# Fitting a minibinder to an arginine-rich face of THEM4

Arginine is an awkward thing to build an interface around. Its side chain is long and flexible, greasy along the stem and positively charged at the tip, and water already keeps that tip comfortable. The site considered here, on the acyl-coenzyme A thioesterase THEM4 from a Dehalococcoidia bacterium, mixes arginines with small and hydrophobic residues across several strands and a loop. A binder has to cope with both kinds of chemistry at close quarters.

The target sequence: MGSEIQPGYRMCFVCGWENPIGLNVTFYSEDGRVRARFTPDERHQGFPGLVHGGILFALLDEVISRAAYLMGDWVLTGRVEVRYVRPARIGEPLDLEGWVERTAGRGYLLAGRLTNPGGETVVEGRGVYVKLPAEFRRRLSARPGALGRPDRPGPAGG

The starting design, a helical minibinder of 66 residues: FKGFKTPSEFLRYRLRKAQETSSPAIAERIIDELINFEIDYSHLFDDEARRLWWQARDRAAAVADQ

Co-folded model of the target and the binder:
């Protein structure tokens, strides 16, 4: 087993499999990293033919923050440094990758990048993400339909 | 700030400690302290403090990853 689908939240803008205005991205734990793929279409456009930087950041922030899940944690975004290296084109698949650089008692230093089909970096980031308290994690898991998997949605269905 | 007047003073101290140590264990503790300092005080960082934070972190990581 080199790959496992990460759980998510039904209506999340990035990962939500039931969000009609969302990006509907599935995230995998694979070889100690988080990975995903997303092919933008004209709805994600900024300048004609190019993906909006805000869409790139949503994808980046999600894949980075999900690296904490490899350690069993969910996190909130703290401060992230982002470098937009080159434009992303509508219709071209993006590979997303996130990983843990360091752990600490109250948070993580996490990093990630999006690459184009040529393997070139489109956007990259790193920053400090803050652990959710254990009580908040329990409350999020107990919400109806809150946590599930895209190919096996929460208890209400599949 | 931990007995210092500004975030930059604290971060210069931590950078110096990262530069002085060859112990991976001490370097790992410095990184943990930097992450916690970021969580508590990043809203007070000016540009110099931000640069020092990354310098200290990168230096400590180089030692920790030997």
């Amino acid at each position: 087993m080199g790959s496992e689908i990460q759980p998510g939240y039904r209506m999340c803008f990035v990962c939500g499999w039931e969000n009609p205005i969302g990006l509907n991205v599935t995230f995998y734990s694979e070889d100690g990293r988080v990975r995903a793929r997303f092919t933008p279409d004209e709805r994600h456009q900024g300048f004609p033919g190019l993906v909006h930087g805000g869409i790139l950041f949503a994808l980046l922030d999600e894949v980075i923050s999900r690296a904490a899940y490899l350690m069993g944690d969910w996190v909130l975004t703290g401060r992230v440094e982002v470098r937009y290296v080159r434009p992303a084109r509508i219709g071209e698949p993006l590979d997303l990758e996130g990983w843990v650089e360091r752990t600490a008692g109250r948070g993580y230093l996490l990093a990630g990048r999006l690459t184009n089909p040529g393997g070139e970096t489109v956007v990259e980031g790193r920053g400090v993400y803050v652990k959710l308290p254990a009580e908040f994690r329990r409350r999020l898991s107990a919400r109806p339909g809150a946590l599930g998997r895209p190919d096996r949605p929460g208890p209400a269905g599949g | 700030f931990k007995g210092f007047k500004t975030p930059s003073e604290f971060l210069r101290y931590r950078l110096r400690k990262a530069q002085e140590t060859s112990s991976p264990a001490i370097a790992e503790r410095i990184i943990d302290e930097l992450i916690n300092f970021e969580i508590d005080y990043s809203h007070l960082f000016d540009d110099e403090a931000r640069r020092l934070w990354w310098q200290a972190r990168d230096r400590a990581a180089a030692v920790a990853d030997q």

All structures and outcomes below are predictions from a model, and none has been checked by experiment. Each candidate mutates the baseline, meaning the best binder so far, and is compared with it. The first baseline is the starting design, which the model cannot place on the target with confidence.

## Candidate 1: I35L, E38D, I39T and A61I

With I35L, E38D and I39T in the binder's second helix and A61I in its third, predicted binding is weaker. Neither this candidate nor the baseline docks reliably, so there are no trustworthy contacts to compare, and no one mutation can be blamed.

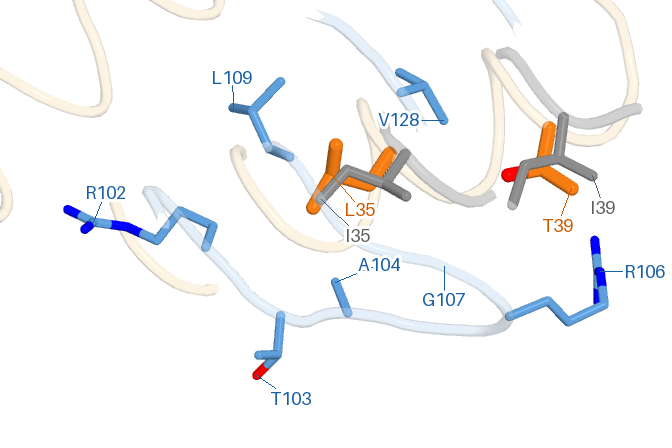
I35L and I39T with target residues including A104, R106, G107 and V128; old side chains are gray, new ones orange and the target's residues blue. These views use one predicted model apiece and draw its polar contacts as dashes; some don't hold up in repeat predictions, and the text doesn't count them.

## Candidate 2: I39W

I39W lowers predicted affinity. It replaces a compact, branched side chain on the second helix with a broad aromatic ring. The extra bulk may be hard to accommodate, but the binder's placement stays too uncertain to tell.

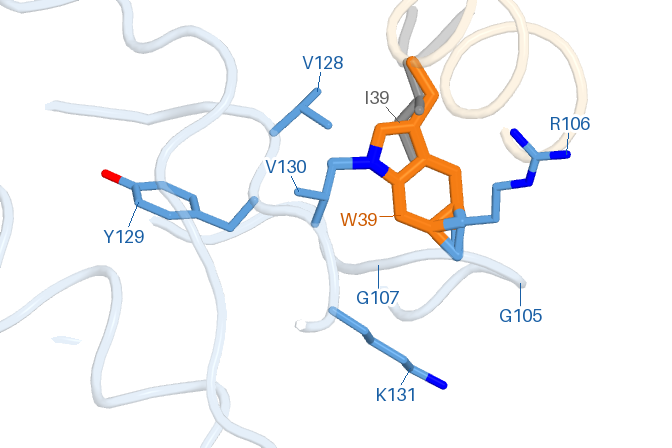
I39W with target residues including R106, V128 and V130.

## Candidate 3: E28T

E28T leaves predicted binding about the same. Threonine shortens this second-helix side chain and removes its negative charge, and the binder still has no settled position on the target.

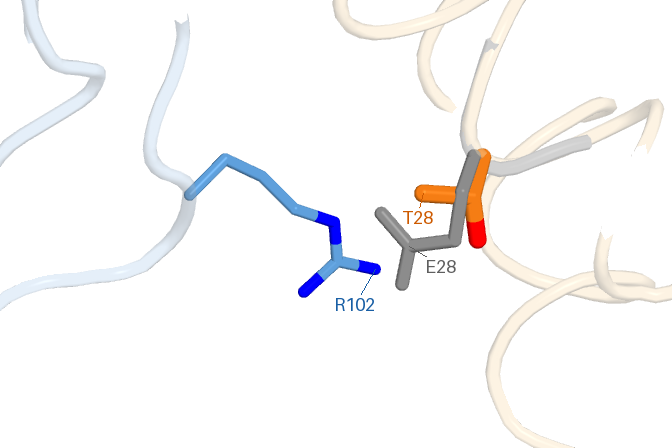
E28T with the target's R102.

## Candidate 4: I31V, I39L, D58N and D65N

The combination of I31V, I39L, D58N and D65N is predicted to bind worse. It trims or reshapes two isoleucines on the second helix and neutralizes two aspartates on the third. Each change is conservative, and without a credible docked structure their effects cannot be separated.

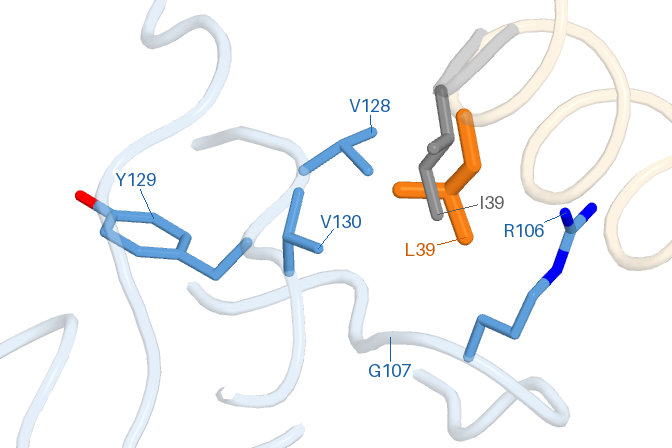
I39L with target residues including R106, V128 and V130.

## Candidate 5: E28K

With E28K, predicted affinity is essentially unchanged and the docking remains unresolved. In this starting design, then, position 28 can be negative, neutral or positive with little effect, perhaps because there is no defined interface for its charge to influence.

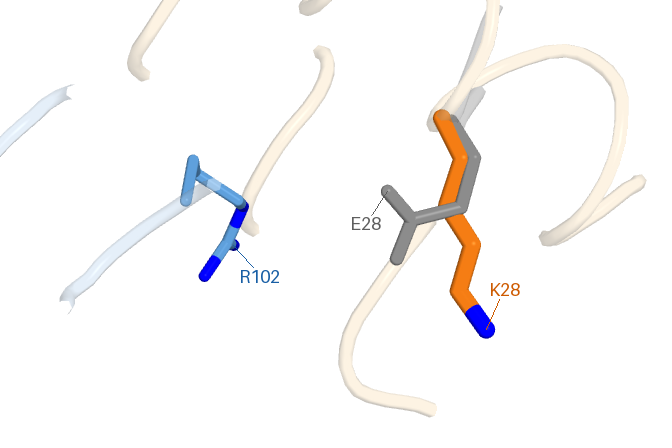
E28K with the target's R102.

## Candidate 6: E28L, I35Q, A61M and D65A

The modelled interaction gets weaker with E28L, I35Q, A61M and D65A. Two acids become nonpolar, an isoleucine becomes polar and an alanine grows into a methionine. Again the model finds no convincing arrangement, so contacts offer no explanation.

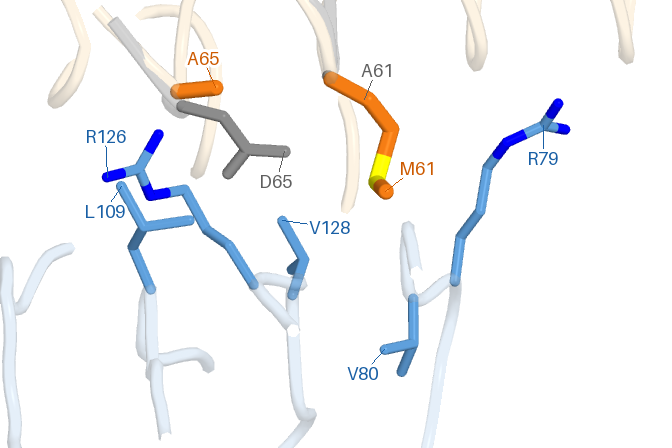
D65A and A61M, with the old binder laid onto the new pose, and target residues including R79, L109, R126 and V128.

## Candidate 7: E38D

On its own, E38D makes predicted binding stronger, and the binder now takes up a well-defined position. D38, on the second helix, forms a salt bridge with the target's R79 and rests against its V128. Aspartate has the same charge as glutamate but is one methylene shorter, so the gain probably comes from where the charge is held.

The same mutation was part of candidate 1, where its companions apparently masked the benefit. E38D is carried forward as the new baseline.

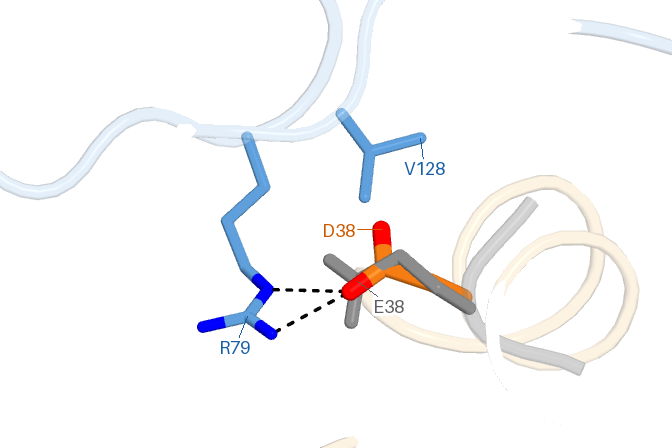
E38D with the target's R79 and V128.

## Candidate 8: E28D, N36Q, D40E and D65Y

Predicted affinity is lower after E28D, N36Q, D40E and D65Y. In the baseline, the binder's D40 pairs with the target's R106 and D65 with its R102, while E28 and N36 only graze R102 and R106, respectively. The candidate loses its defined placement. Lengthening the acid at 40 or removing the one at 65 could disturb a salt bridge, though neither is tested alone.

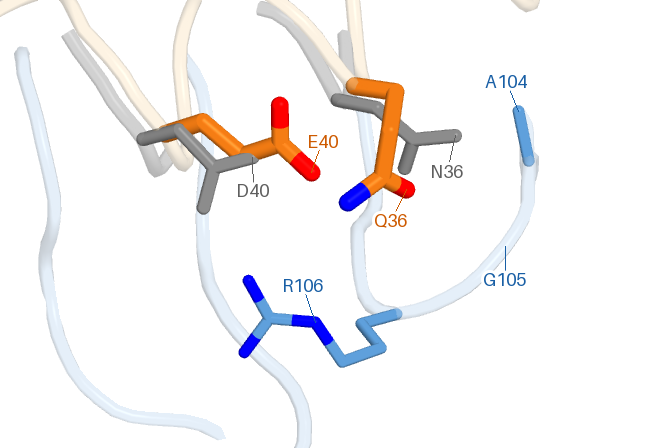
N36Q and D40E with the target's A104, G105 and R106.

## Candidate 9: E28R, D32N, D58Q and D65E

Together, E28R, D32N, D58Q and D65E make predicted binding much weaker, and the docking becomes unreliable. The binder's D32 had been hydrogen-bonded to the backbone of the target's G105, and D65 had bridged to R102. E28 and D58 had lain at the fringes of the target's R102 and R126.

Two acids are now neutral and a third has turned positive, which plausibly suits an arginine-rich surface poorly. The loss belongs to the set as a whole.

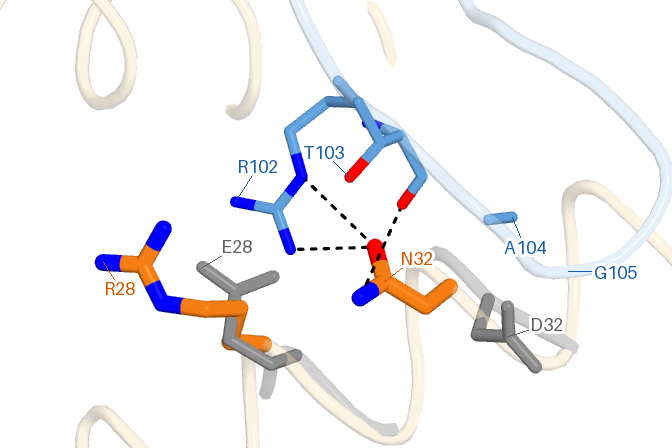
D32N and E28R with the target's R102, T103, A104 and G105.

## Candidate 10: D58Q

D58Q alone is predicted to bind worse. D58, on the third helix, makes only glancing contact with the target's R126, yet with glutamine there the model can no longer place the binder firmly. Opposite charges attract without touching, so the aspartate may contribute more than its slight contact suggests.

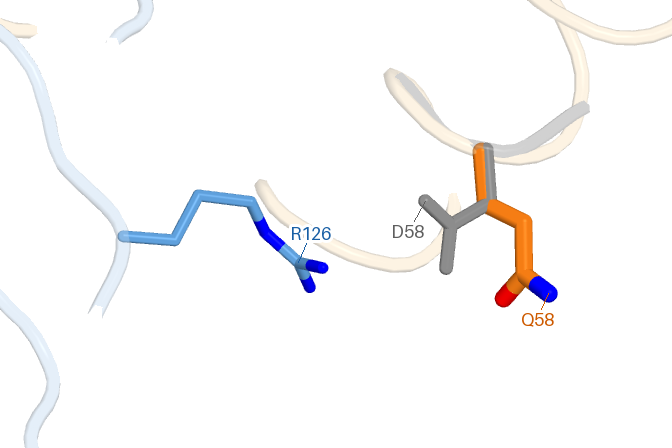
D58Q with the target's R126.

## Candidate 11: W53I

W53I weakens the modelled interaction. The binder's W53 reaches from the third helix to lie against the target's V128, and with isoleucine the whole placement becomes uncertain. Both residues are hydrophobic, so what is missing is probably the size and shape of the ring, whether for covering the valine or for supporting the binder's own helices.

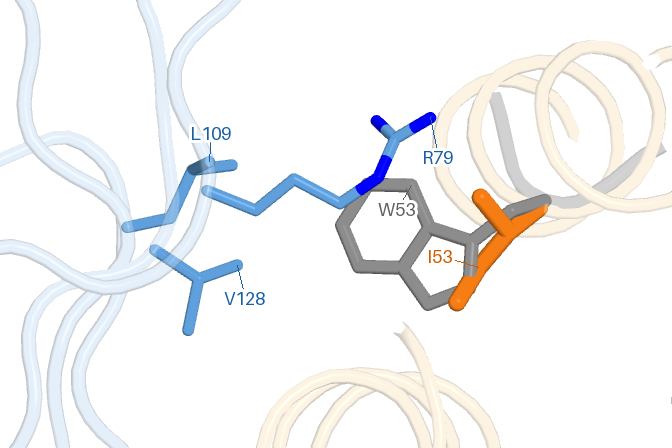
W53I with the target's R79, L109 and V128.

## Candidate 12: N36D, D46S, R57I and A61I

With N36D, D46S, R57I and A61I, predicted affinity is much higher. The binder's D36 forms a salt bridge with the target's R106, which asparagine had only brushed. On the third helix, I61 presses against the target's R102, where alanine hardly reached. Position 46, in a binder loop, has no consistent target contact before or after.

R57I is a trade. The binder's arginine had paired with the target's E101 and leaned on its L109, but it also sat close to the like-charged R126. Isoleucine gives up the pairing and only skims L109, while neighbouring binder residue D58 gains a salt bridge with R126. Removing the competing positive charge may be what allows that. The credit cannot be divided among the four mutations, and all are carried into the new baseline.

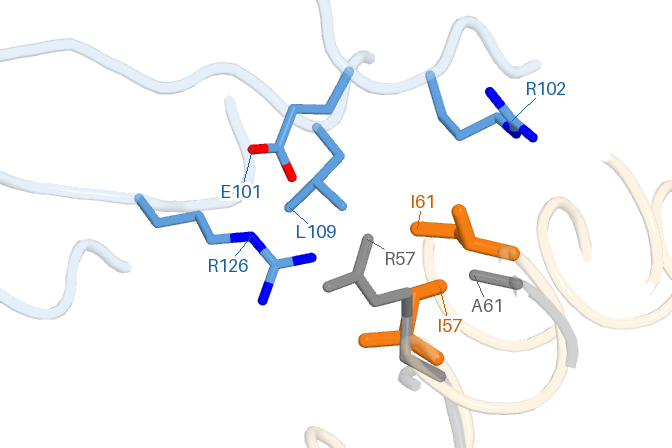
R57I and A61I with the target's E101, R102, L109 and R126.

## Candidate 13: I35E

I35E is predicted to bind far worse. The binder's I35 nestles against the target's A104 and G107, and glutamate leaves the complex without a dependable arrangement. These small residues offer no positive charge to compensate a carboxylate pulled out of water. Even among arginines, this spot appears to call for a nonpolar side chain.

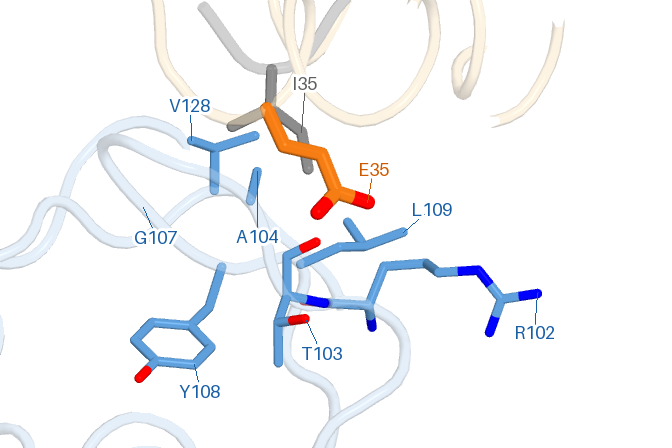
I35E, with the variant laid onto the earlier design's pose, and target residues including R102, A104 and G107.

## Candidate 14: E28D, D36E, D38N and W53F

Predicted binding is weaker with E28D, D36E, D38N and W53F, although the binder stays docked. E28 has a salt bridge with the target's R102 in the current baseline, and the shorter D28 scarcely reaches it. N38 still meets the target's V128 but loses the salt bridge with R79, and the binder's I35 slips off the target's G107.

Other contacts hold or grow. E36 keeps the salt bridge with the target's R106, lies along that residue and hydrogen-bonds to the backbone of G105 and R106. F53 still covers V128, and the binder's S42 and W54 gain contact with the target's R79 and G127. The lost charge pairs may outweigh these additions.

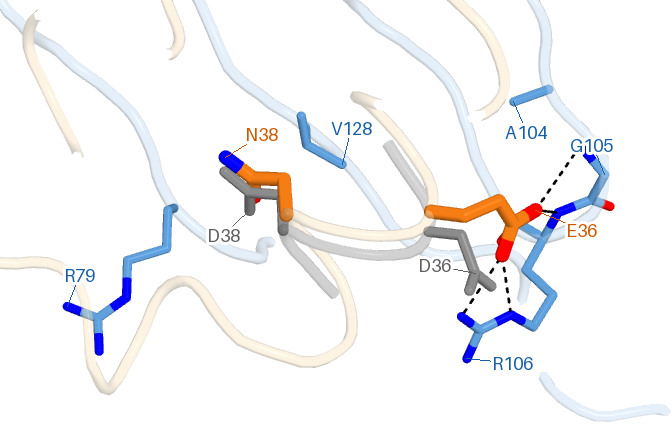
D36E and D38N with target residues including R79, G105, R106 and V128.

## Candidate 15: D32S, I35D, S42D and D65S

The modelled interaction gets much weaker with D32S, I35D, S42D and D65S, and no clear placement survives. The candidate replaces the aspartates that held the target's G105 backbone and R102, and adds one at position 42, on the edge of the target's R79. It also puts an acid at 35, where I35 had met the target's A104 and G107. That echoes I35E and makes I35D a likely contributor, though not a proven one.

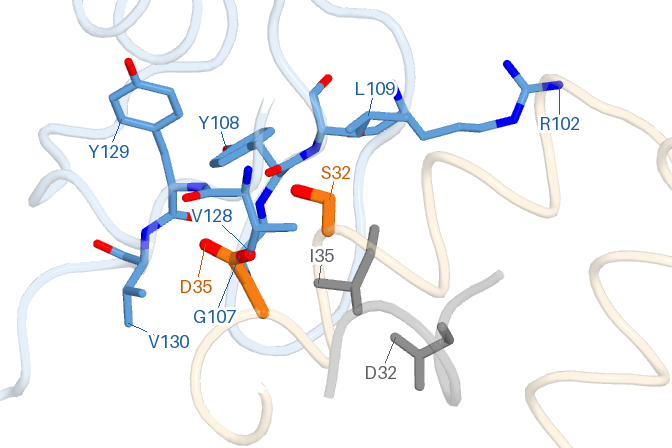
I35D and D32S, with the variant laid onto the earlier design's pose, and target residues including R102, G107, L109 and V128.

## Candidate 16: D36E, D38N, W53F and I61Q

D36E, D38N, W53F and I61Q give a much lower predicted affinity. As in candidate 14, E36 engages the target's G105 and R106, F53 stays on V128, N38 loses the salt bridge with R79, and I35 leaves G107. The binder's W54 and I57 gain contact with the target's G127 and L109.

This candidate differs from candidate 14 in keeping E28 and carrying I61Q, and its predicted loss is larger. Q61 still lies against the target's R102, so the contacts alone do not explain the gap. A nonpolar side chain may simply be the better partner for the arginine's stem.

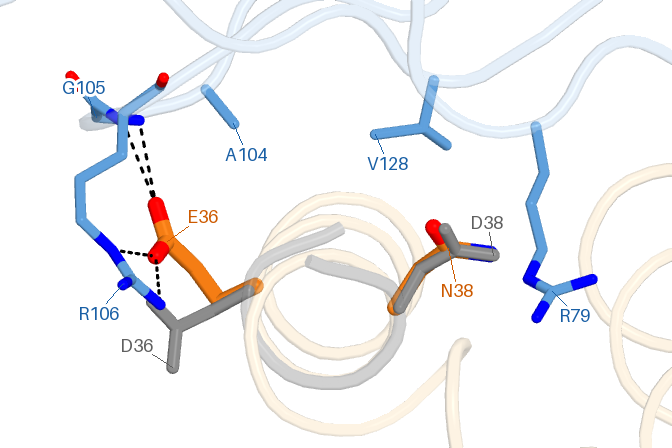
D36E and D38N with target residues including R79, G105, R106 and V128.

## Candidate 17: R50Y

R50Y is predicted to bind worse. The binder's R50, on the third helix, is only marginally in touch with the target's R79, whereas tyrosine sits squarely against it. Swapping a like charge for an aromatic ring looks attractive on paper, and the contacts do not account for the loss.

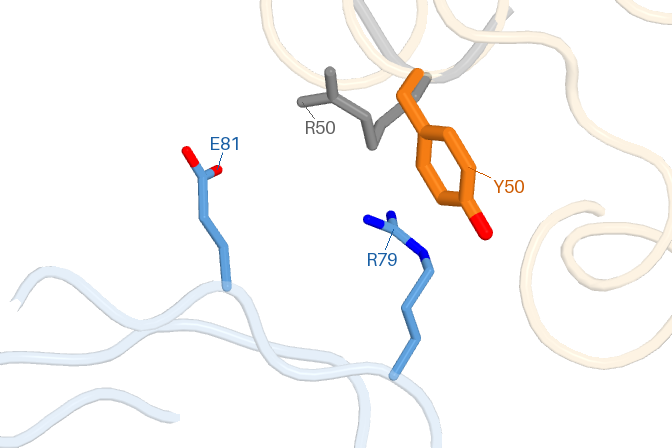
R50Y with the target's R79 and E81.

## Candidate 18: F45Q

With F45Q, predicted binding is weaker. This binder loop residue just brushes the target's R79 as either phenylalanine or glutamine, so the interface shows no obvious cause. The ring might help to organize the loop between the second and third helices.

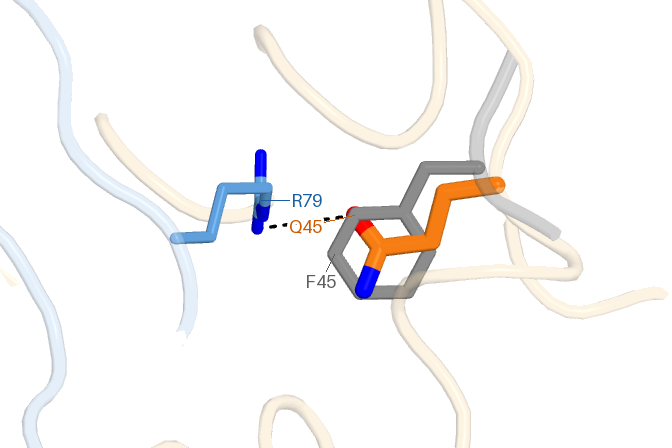
F45Q with the target's R79.

## Candidate 19: D36N, S42N, F45Y and D58M

Predicted affinity is lower with D36N, S42N, F45Y and D58M. N36 trades the salt bridge with the target's R106 for a hydrogen bond to its backbone, and M58 keeps only a faint contact with the target's R126 where D58 had a salt bridge. The binder's I35 also loses the target's G107.

Meanwhile, N42 and Y45 close in on the target's R79, and I57 on its L109. As in candidate 14, added contact seems a poor exchange for charge pairs, although the mutations are not separated here.

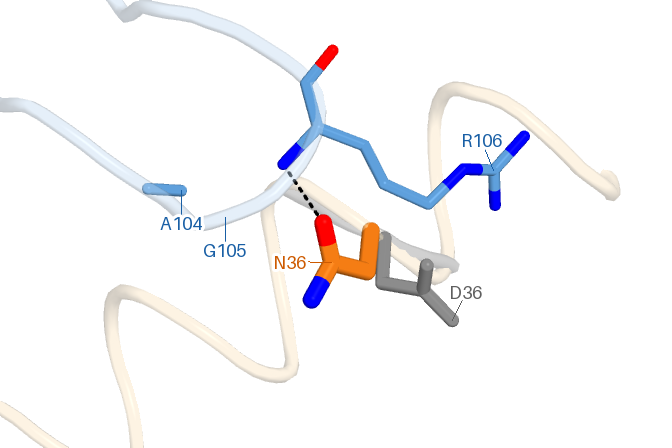
D36N with the target's A104, G105 and R106.

## The best design overall

Candidate 12 is the best of the series, carrying N36D, E38D, D46S, R57I and A61I relative to the start. It is predicted to bind far better than the starting design, and its interface is modelled with confidence.

Its sequence: FKGFKTPSEFLRYRLRKAQETSSPAIAERIIDELIDFDIDYSHLFSDEARRLWWQAIDRAIAVADQ

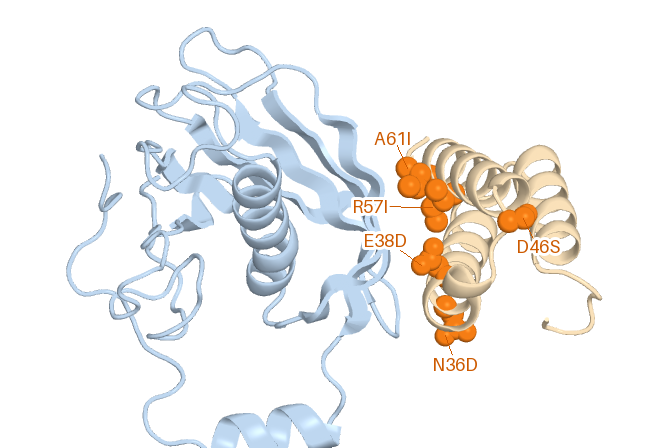
The final complex, with the target in pale blue, the binder in pale orange and side chains that differ from the start as orange spheres.

## What this target wants from a binder

The predictions favor acids placed to meet the target's arginines. The binder's D38 pairs with R79, D36 and D40 with R106, D58 with R126, and E28 and D65 with R102, while D32 holds the backbone of the target's G105. The evidence is most direct at 38, where aspartate beats glutamate, and at 58, where it beats glutamine. Reach appears to matter along with charge.

Between those pairs, the predictions favor nonpolar side chains. The binder's I35 covers the target's A104 and G107, I39 lies against R106, V128 and V130, and I31 and I61 meet R102. The binder's W53 needs something larger than isoleucine over the target's V128, and W54 rests on E81, L109 and R126 while hydrogen-bonding to E81.

The modelled results argue against an acid at binder position 35, against neutralizing the paired aspartates and, more tentatively, against a polar residue at 61 or a positive charge at 57 beside the target's R126. They also favor leaving the binder's F45 and R50 alone despite their slight contacts. On this surface, touching more of the target does not reliably raise predicted affinity, and the favored design is the one that matches acids to arginine tips and keeps the nonpolar patches covered.